The target is a JAB domain-containing protein from Pseudomonadota.

Target sequence: MLQRLTSGHVVWEVKEGACGSLSPNVIKKLFSWSQKRFYSKEAGGLILGFVDSDTNGLLAEELTVPGPGDQRSRASFFRSDRHQREAELWNMQTNGRGTQLGLWHTHPEANPTPSGTDLNDCERVLRDGRFDCNGLLYLIVGTQTIGCWHARAGQPLTLLGHFKL

Starting antibody Fv, with heavy (HC) and light (LC) chains each numbered sequentially: VH: QVQLVQSGAEVKKPGASVKVSCKAFGYGAIYDNIHWVRQAPGQGLEWVGWISLFLGKTNYAQKFQGRVTMTRDTSISTAYMELSRLRSDDTAVYYCARKPPYDSIIEALLYWGQGTMVTVSS VL: DIQMTQSPSSVSASVGDRVTIACRASQSIGKYLNWYQQRPGKAPQLLIYAASNLYSGVPSRFSGSGSGTDFTLTINSLQPEDFATYYCQQNYSKRWTFGGGTKLEIK

The predicted pose of the binder on its target:
């Protein structure tokens, strides 16, 4: 269940204790990449932030964004190795505290839902082991809302909700 | 500047319950995990557990499982610790405390409330 | 739960002395060990985190060392304000525990 706070943060929880947040900076950046025109290319990247040591909450504070080396079309986004190098730099700059929390990409519809391709890609990413046992945050940016999901290996995506800027 | 302000002293009889409050102020209060630590007169510190102010998630020390209940009211940024079936050896000062913000490498209790004396006597 | 054993339980010392306080964990806790100072009538204050890192503003006469099961807090050249009780605390497990404390008294 998503809740928007007066600070501008979006916070969420699911049963079995998974929880997290999106900072106002992350939210603004995500909406800046929305595919508002019919020819807009799909964008995507990594979600970066912190894991709260008490709650294991996924606290999103930064993103990687499209740039040199990425392959983009209206319906696909393939991120280059640069995104992983940026995540490694984030970890170093945050004294080992900062980490990858998940993935984001855009859809050209107003209120996005995962496609079959999105579900397969998410399962592949979880299987490849780049995220810990807390799972990952999976965000899809539409033209009016952002849809948020939590994913764990071997489980269906859990919808957290949709929110507007 | 993080600040924690606790409710006042309580006197209780054995078998009763007590509920102590801790109001959190400052940046990041919405993510606060409020730890509770008690100290009997002349004795050492004893960790009771924590509650997440935002989510209400809890984690209790084994000794207190079944007797302690932690709750919160997000509208006033306040955590509560309720200890039931009180006995004389529950007489202690009860502190709330928290860590620095989540992006700090410091995993220690840095900010402490003033303490709440709970006296259990017949 | 992980038991934390401090020794000695009390120590008498004079200003200028070097004092060493030991803390032992019942299992390996890596460097997940904090030290706190508590003056009479006051809430505890953080001195050292992650076994050896001085918290900001803590005088350099304080130092921490150790890893695994055996940890030490050292005060070089004891000052009048250092007469207090000292606690170690592990944050390796989800359930935190404190040591029993060491009371440092003026001789």
């Amino acid at each position: 269940m998503l809740q928007r706070l007066t600070s501008g943060h979006v916070v969420w929880e699911v049963k079995e204790g998974a929880c997290g947040s999106l900072s106002p900076n992350v939210i603004k950046k995500l909406f800046s990449w929305s595919q508002k025109r019919f020819y807009s290319k799909e964008a995507g990247g990594l979600i970066l932030g912190f894991v709260d040591s008490d709650t294991n909450g996924l606290l999103a504070e930064e993103l990687t964004v499209p740039g040199p080396g990425d392959q983009r079309s209206r319906a696909s986004f393939f991120r280059s190795d640069r995104h992983q190098r940026e995540a490694e730099l984030w970890n170093m700059q945050t004294n080992g505290r900062g980490t990858q929390l998940g993935l984001w990409h855009t859809h050209p519809e107003a209120n996005p839902t995962p496609s079959g391709t999105d579900l397969n890609d998410c399962e592949r990413v979880l299987r490849d082991g780049r995220f810990d046992c807390n799972g990952l945050l999976y965000l899809i940016v539409g033209t009016q809302t952002i849809g948020c999901w939590h994913a764990r290996a071997g489980q269906p995506l859990t919808l957290l909700g949709h929110f507007k800027l | 500047q993080v600040q924690l302000v606790q409710s006042g002293a309580e006197v209780k009889k054995p078998g009763a319950s007590v509920k102590v409050s801790c109001k959190a102020f400052g940046y990041g209060a919405i993510y606060d995990n409020i730890h509770w630590v008690r100290q009997a007169p002349g004795q050492g510190l004893e960790w009771v557990g924590w509650i997440s102010l935002f989510l209400g998630k809890t984690n209790y020390a084994q000794k207190f499982q079944g007797r302690v209940t932690m709750t919160r009211d997000t509208s006033i940024s306040t955590a509560y610790m309720e200890l039931s079936r009180l006995r004389s050896d529950d007489t202690a000062v009860y502190y709330c405390a928290r860590k620095p913000p989540y992006d700090s490498i410091i995993e220690a209790l840095l900010y402490w409330g003033q303490g709440t004396m709970v006296t259990v006597s017949s | 739960d992980i038991q934390m054993t401090q020794s000695p339980s009390s120590v008498s010392a004079s200003v200028g002395d070097r004092v060493t306080i030991a803390c032992r964990a019942s299992q390996s806790i890596g460097k997940y060990l904090n030290w706190y100072q508590q003056r009479p009538g006051k809430a505890p204050q953080l001195l050292i985190y992650a076994a050896s890192n001085l918290y900001s503003g803590v005088p350099s006469r304080f130092s921490g060392s150790g890893s695994g099961t055996d940890f030490t807090l050292t005060i070089n050249s004891l000052q009048p304000e250092d007469f207090a009780t000292y606690y170690c605390q592990q944050n390796y497990s989800k359930r935190w525990t404190f040591g029993g404390g060491t009371k440092l008294e003026i001789k």

Every structure and binding effect described here is a computational prediction, not a measurement.

## Variant 1: HC p.Glu107Trp

HC Glu107, in CDR-H3, forms a hydrogen bond with target Ser53 and a salt bridge with target Arg97. What does tryptophan do in its place?

It is predicted to weaken binding, so the parent sequence, the best design so far, stays unchanged. The variant cannot be placed reliably on the target, but losing the charge that pairs with Arg97 is a likely cost.

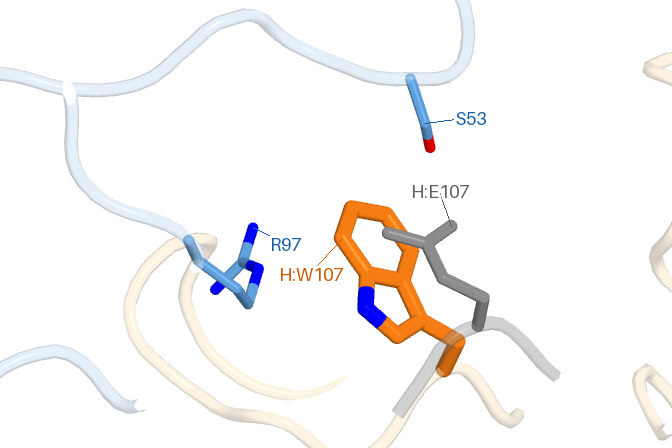
HC p.Glu107Trp is shown with target Ser53 and Arg97, with the old side chain gray, the new one orange and target residues blue. Dashes in these pictures mark polar contacts in a single prediction; the text counts only contacts that most of the models share.

## Variant 2: HC p.Ser104Asn

HC Ser104, in CDR-H3, hydrogen-bonds to target Arg97 through the backbone. How does asparagine compare?

Computed binding goes down, and serine stays. The new contacts are uncertain. A backbone bond needs no particular side chain, so the larger residue may instead disturb the loop's shape.

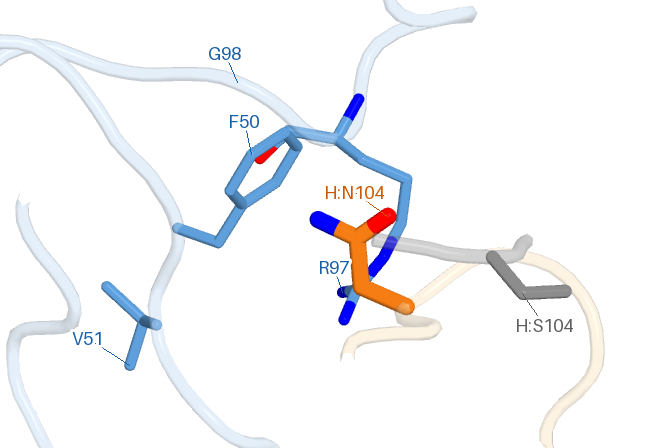
HC p.Ser104Asn is overlaid on the parent's pose, near target Phe50, Val51, Arg97 and Gly98.

## Variant 3: HC p.Asp103Arg

HC Asp103, in CDR-H3, rests against target Phe50. What follows when it becomes arginine?

The variant is predicted to bind worse and is set aside. Without a dependable structure, one can only infer that a long, positively charged side chain suits this spot poorly.

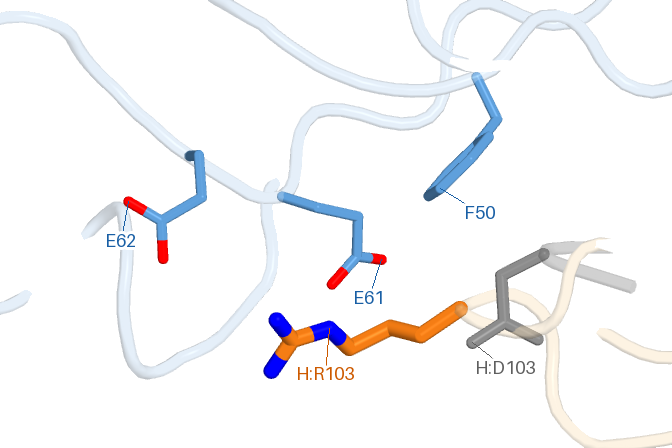
HC p.Asp103Arg appears with target Phe50, Glu61 and Glu62.

## Variant 4: HC p.Lys99Ser

HC Lys99, in CDR-H3, hydrogen-bonds to target Ser53 and forms a salt bridge with target Asp54. How does serine fare here?

The substitution is predicted to be very damaging, and lysine remains. The binding geometry is unresolved, but serine presumably lacks both the reach and the charge to engage Asp54.

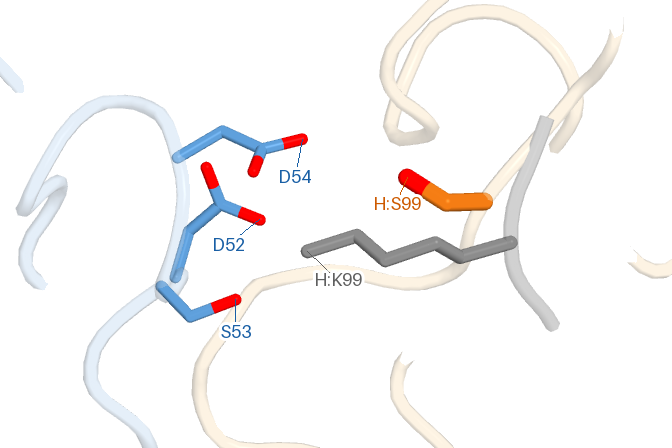
HC p.Lys99Ser is overlaid on the parent's pose, beside target Asp52, Ser53 and Asp54.

## Variant 5: HC p.Ser52Tyr

HC Ser52, in CDR-H2, only grazes target Thr55. What is the effect of a much larger tyrosine?

Computed binding falls, so serine is kept. No trustworthy model of the complex emerges, though the ring may need more room than this position offers.

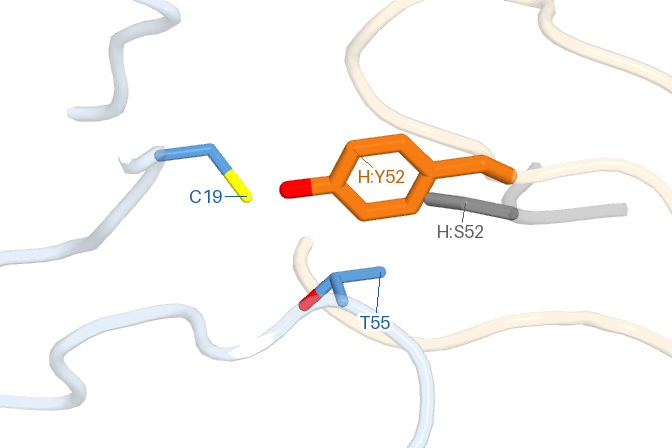
HC p.Ser52Tyr is drawn with target Cys19 and Thr55.

## Variant 6: HC p.Leu55Arg

HC Leu55, in CDR-H2, lies against target Cys19. What happens with arginine?

It is predicted to weaken binding greatly and is not carried forward. Its placement is uncertain. A plausible explanation is that a nonpolar contact gives way to a charged group that is costly to withdraw from water.

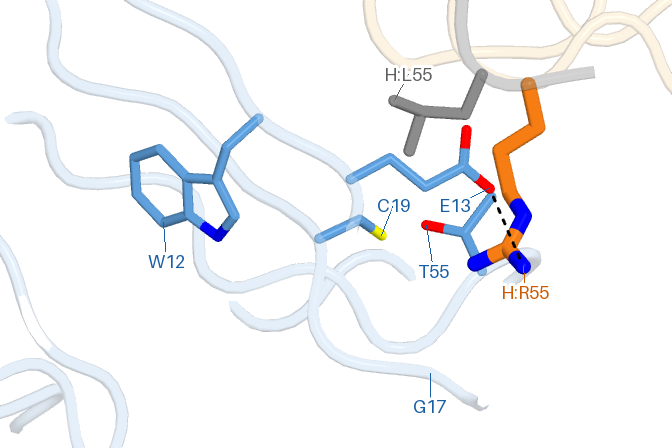
HC p.Leu55Arg is shown among target Trp12, Glu13, Gly17, Cys19 and Thr55.

## Variant 7: HC p.Ser104Tyr

HC Ser104 has its backbone hydrogen bond to target Arg97. How does an aromatic tyrosine do at this point in CDR-H3?

This variant is predicted to bind worse, leaving the parent sequence in place. Its contacts cannot be assigned reliably, but together with asparagine it suggests that the loop prefers a small residue here.

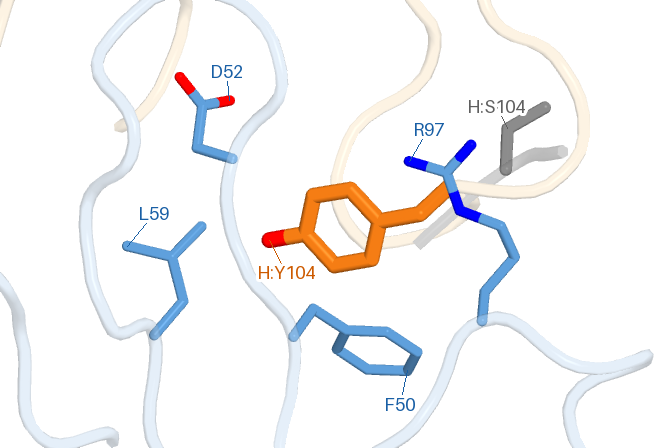
HC p.Ser104Tyr appears with target Phe50, Asp52, Leu59 and Arg97.

## Variant 8: HC p.Glu107Gln

HC Glu107 engages target Ser53 and Arg97. What does glutamine, similar in shape but neutral, do to the complex?

Computed binding goes down, and glutamate stays. The modelled arrangement is unreliable. Still, glutamine can make hydrogen bonds but no salt bridge, so this result and the tryptophan one both point to the negative charge.

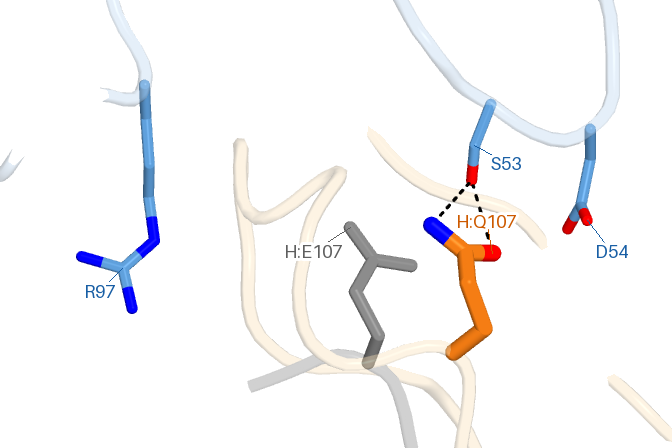
HC p.Glu107Gln is drawn with target Ser53, Asp54 and Arg97.

## Variant 9: HC p.Asp103Met

HC Asp103 contacts the target's Phe50. How does an uncharged, flexible methionine compare?

It is predicted to be tolerated, with binding about the same, and the parent sequence keeps aspartate. Methionine also touches Phe50, while LC Lys94 gains hydrogen bonds to the backbone of target Ser53 and Asp54, without a clear net benefit. A negative charge seems dispensable at HC position 103, even though arginine is disfavored.

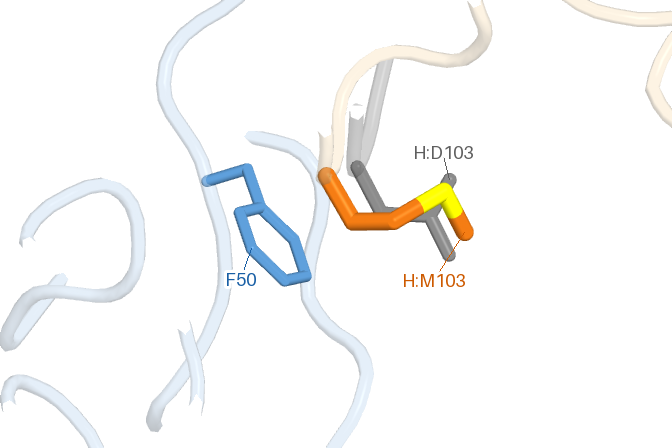
HC p.Asp103Met is shown beside target Phe50.

## Variant 10: HC p.His35Asp

HC His35, in CDR-H1, hydrogen-bonds to target Asp54. What comes of substituting aspartate?

Computed binding drops sharply, so histidine is retained. There is no reliable structure to inspect, but a carboxylate facing Asp54 would probably replace a hydrogen bond with repulsion.

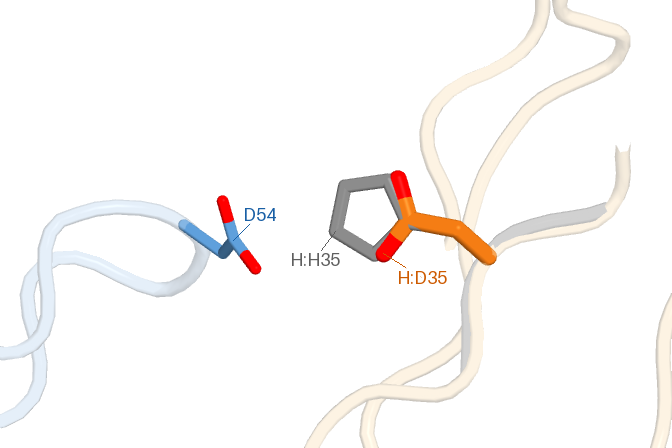
HC p.His35Asp is overlaid on the parent's pose, next to target Asp54.

## Variant 11: HC p.Tyr102Pro

HC Tyr102, in CDR-H3, lies against target Phe50, Leu59 and Glu61, hydrogen-bonds to Glu61, and has a backbone hydrogen bond to target Arg97. How does proline fare?

Proline is predicted to strengthen binding greatly, and this variant becomes the parent sequence. It keeps the Phe50, Leu59 and Arg97 interactions but gives up Glu61. Elsewhere, HC Phe54 now reaches target Ser21, and HC Leu55 and Lys57 meet target Thr55. Proline restricts backbone rotation, so it may hold the loop in a suitable shape, and its smaller ring may let CDR-H2 settle closer.

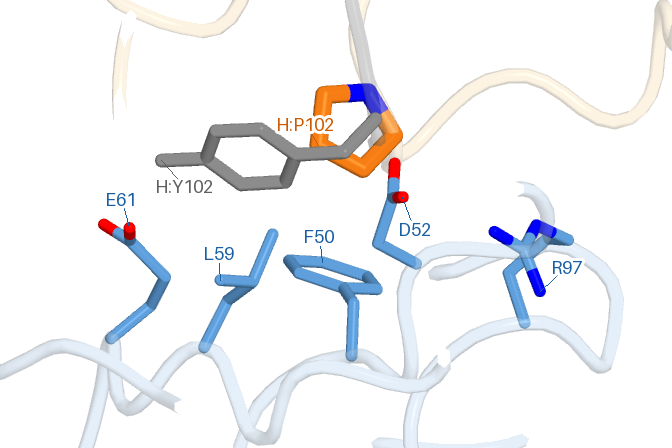
HC p.Tyr102Pro appears with target Phe50, Asp52, Leu59, Glu61 and Arg97.

## Variant 12: HC p.Ser104Tyr with Pro102

In the new parent sequence, HC Ser104 still makes its backbone bond to target Arg97. What does tyrosine do in this setting?

The variant is predicted to bind far worse and is dropped. The backbone bond persists, so the contacts do not explain the loss. Bulk within the loop remains a possible cause.

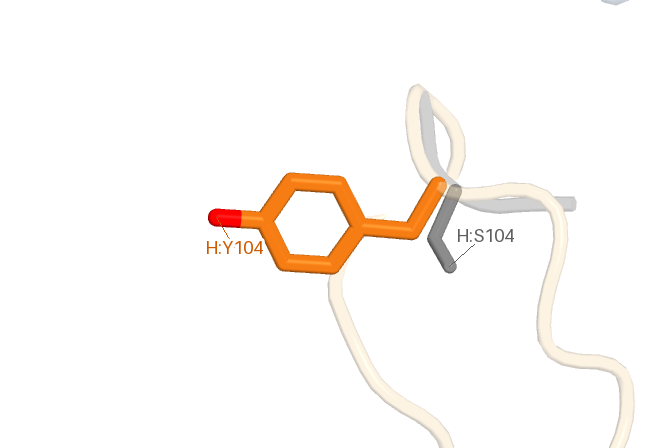
HC p.Ser104Tyr is shown with no target residue near enough to draw.

## Variant 13: HC p.Trp50Lys

HC Trp50, in CDR-H2, presses against target Asp54 and Thr55. What is the result of placing lysine there?

It is predicted to be highly damaging, and tryptophan stays. The new contacts are unclear. The broad, rigid ring probably supplies a surface that a thin, flexible lysine cannot replace, even with a charge complementary to Asp54.

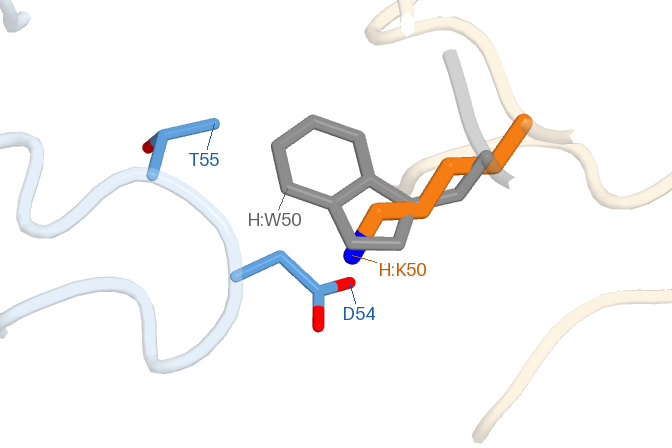
HC p.Trp50Lys is drawn with target Asp54 and Thr55.

## Variant 14: HC p.Ser104Glu

The backbone hydrogen bond at HC Ser104 goes to target Arg97, a positively charged residue. How does negatively charged glutamate do in place of serine?

Computed binding goes down steeply, and serine is kept. Glutamate retains the backbone bond but adds no salt bridge. The contacts leave the drop unexplained, although every replacement tried here is larger than serine.

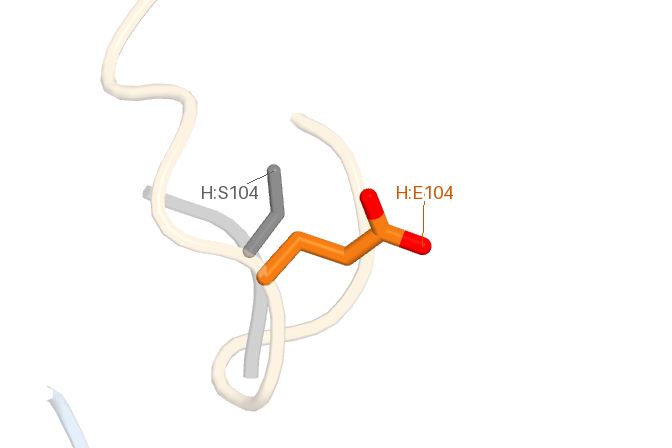
HC p.Ser104Glu is shown without target residues, as none is close enough.

## Variant 15: LC p.Trp96Tyr

LC Trp96, in CDR-L3, makes only marginal contact with target Asp54. What changes with tyrosine?

The substitution is predicted to be advantageous and joins HC Pro102 in the parent sequence. Tyrosine hydrogen-bonds to Asp54, while HC Leu55 and Lys57 lose their contacts with target Thr55. A hydroxyl well placed to donate to the aspartate apparently outweighs those losses.

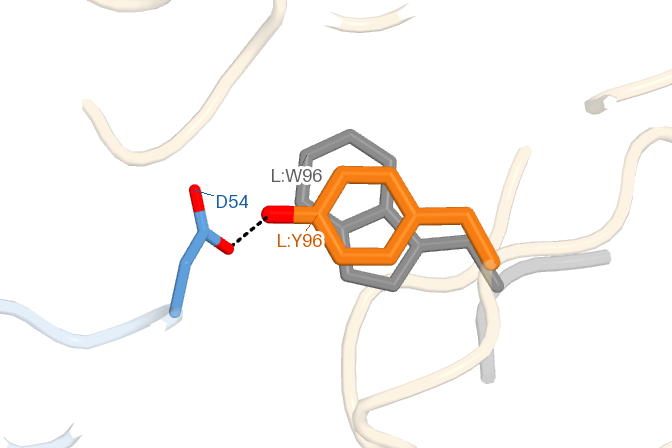
LC p.Trp96Tyr appears beside target Asp54.

## Variant 16: HC p.Phe54Leu

HC Phe54, in CDR-H2, touches target Leu5, His9, Val11 and Ser21. How does the smaller leucine compare?

Computed binding goes up by a large margin, and leucine is kept. It retains His9, Val11 and Ser21 and trades Leu5 for target Leu59. Its neighbor HC Leu55 gains contacts with target Gly20, Thr55 and Leu59. A compact, branched side chain may fit these target strands better than a flat ring, letting both leucines nestle in.

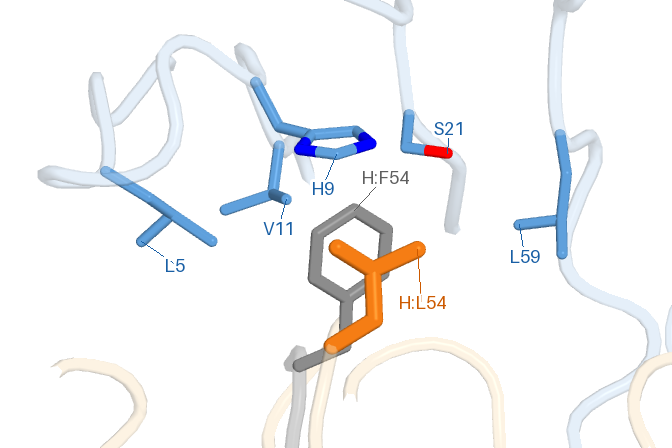
HC p.Phe54Leu is shown among target Leu5, His9, Val11, Ser21 and Leu59.

## What the predictions favor

The best design combines HC p.Tyr102Pro, LC p.Trp96Tyr and HC p.Phe54Leu. It is predicted to bind far better than the starting design, and its interface is modelled with confidence.

Final sequence: VH: QVQLVQSGAEVKKPGASVKVSCKAFGYGAIYDNIHWVRQAPGQGLEWVGWISLLLGKTNYAQKFQGRVTMTRDTSISTAYMELSRLRSDDTAVYYCARKPPPDSIIEALLYWGQGTMVTVSS VL: DIQMTQSPSSVSASVGDRVTIACRASQSIGKYLNWYQQRPGKAPQLLIYAASNLYSGVPSRFSGSGSGTDFTLTINSLQPEDFATYYCQQNYSKRYTFGGGTKLEIK

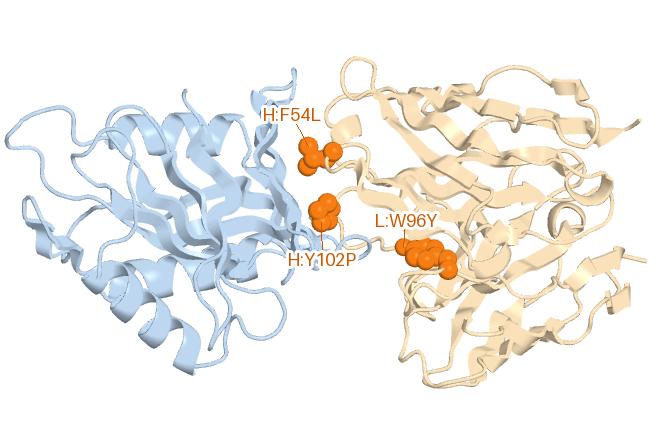
The whole final complex is shown with the target pale blue, the binder pale orange and side chains that differ from the start as orange spheres.

The predictions favor surrounding target Asp54 and its loop with hydrogen-bond donors and a well-placed positive charge. HC Lys99 supplies the salt bridge, HC His35 and LC Tyr96 supply hydrogen bonds, and HC Trp50 adds a broad aromatic surface. HC Asn33 and LC Lys94 also contact this loop, though neither is varied. Nearby, target Ser53 and Arg97 favor the negative charge of HC Glu107.

Against the target strands bearing Val11, Cys19, Phe50 and Leu59, compact nonpolar side chains do best: leucine at HC positions 54 and 55, and proline at HC position 102. HC Tyr31 and Lys57, also untested, add hydrogen bonds to the strands. HC position 103 accepts aspartate or methionine.

The predictions argue against an acidic residue facing target Asp54, removing either salt bridge, introducing positive charge at HC positions 50, 55 or 103, and enlarging HC Ser52 or Ser104.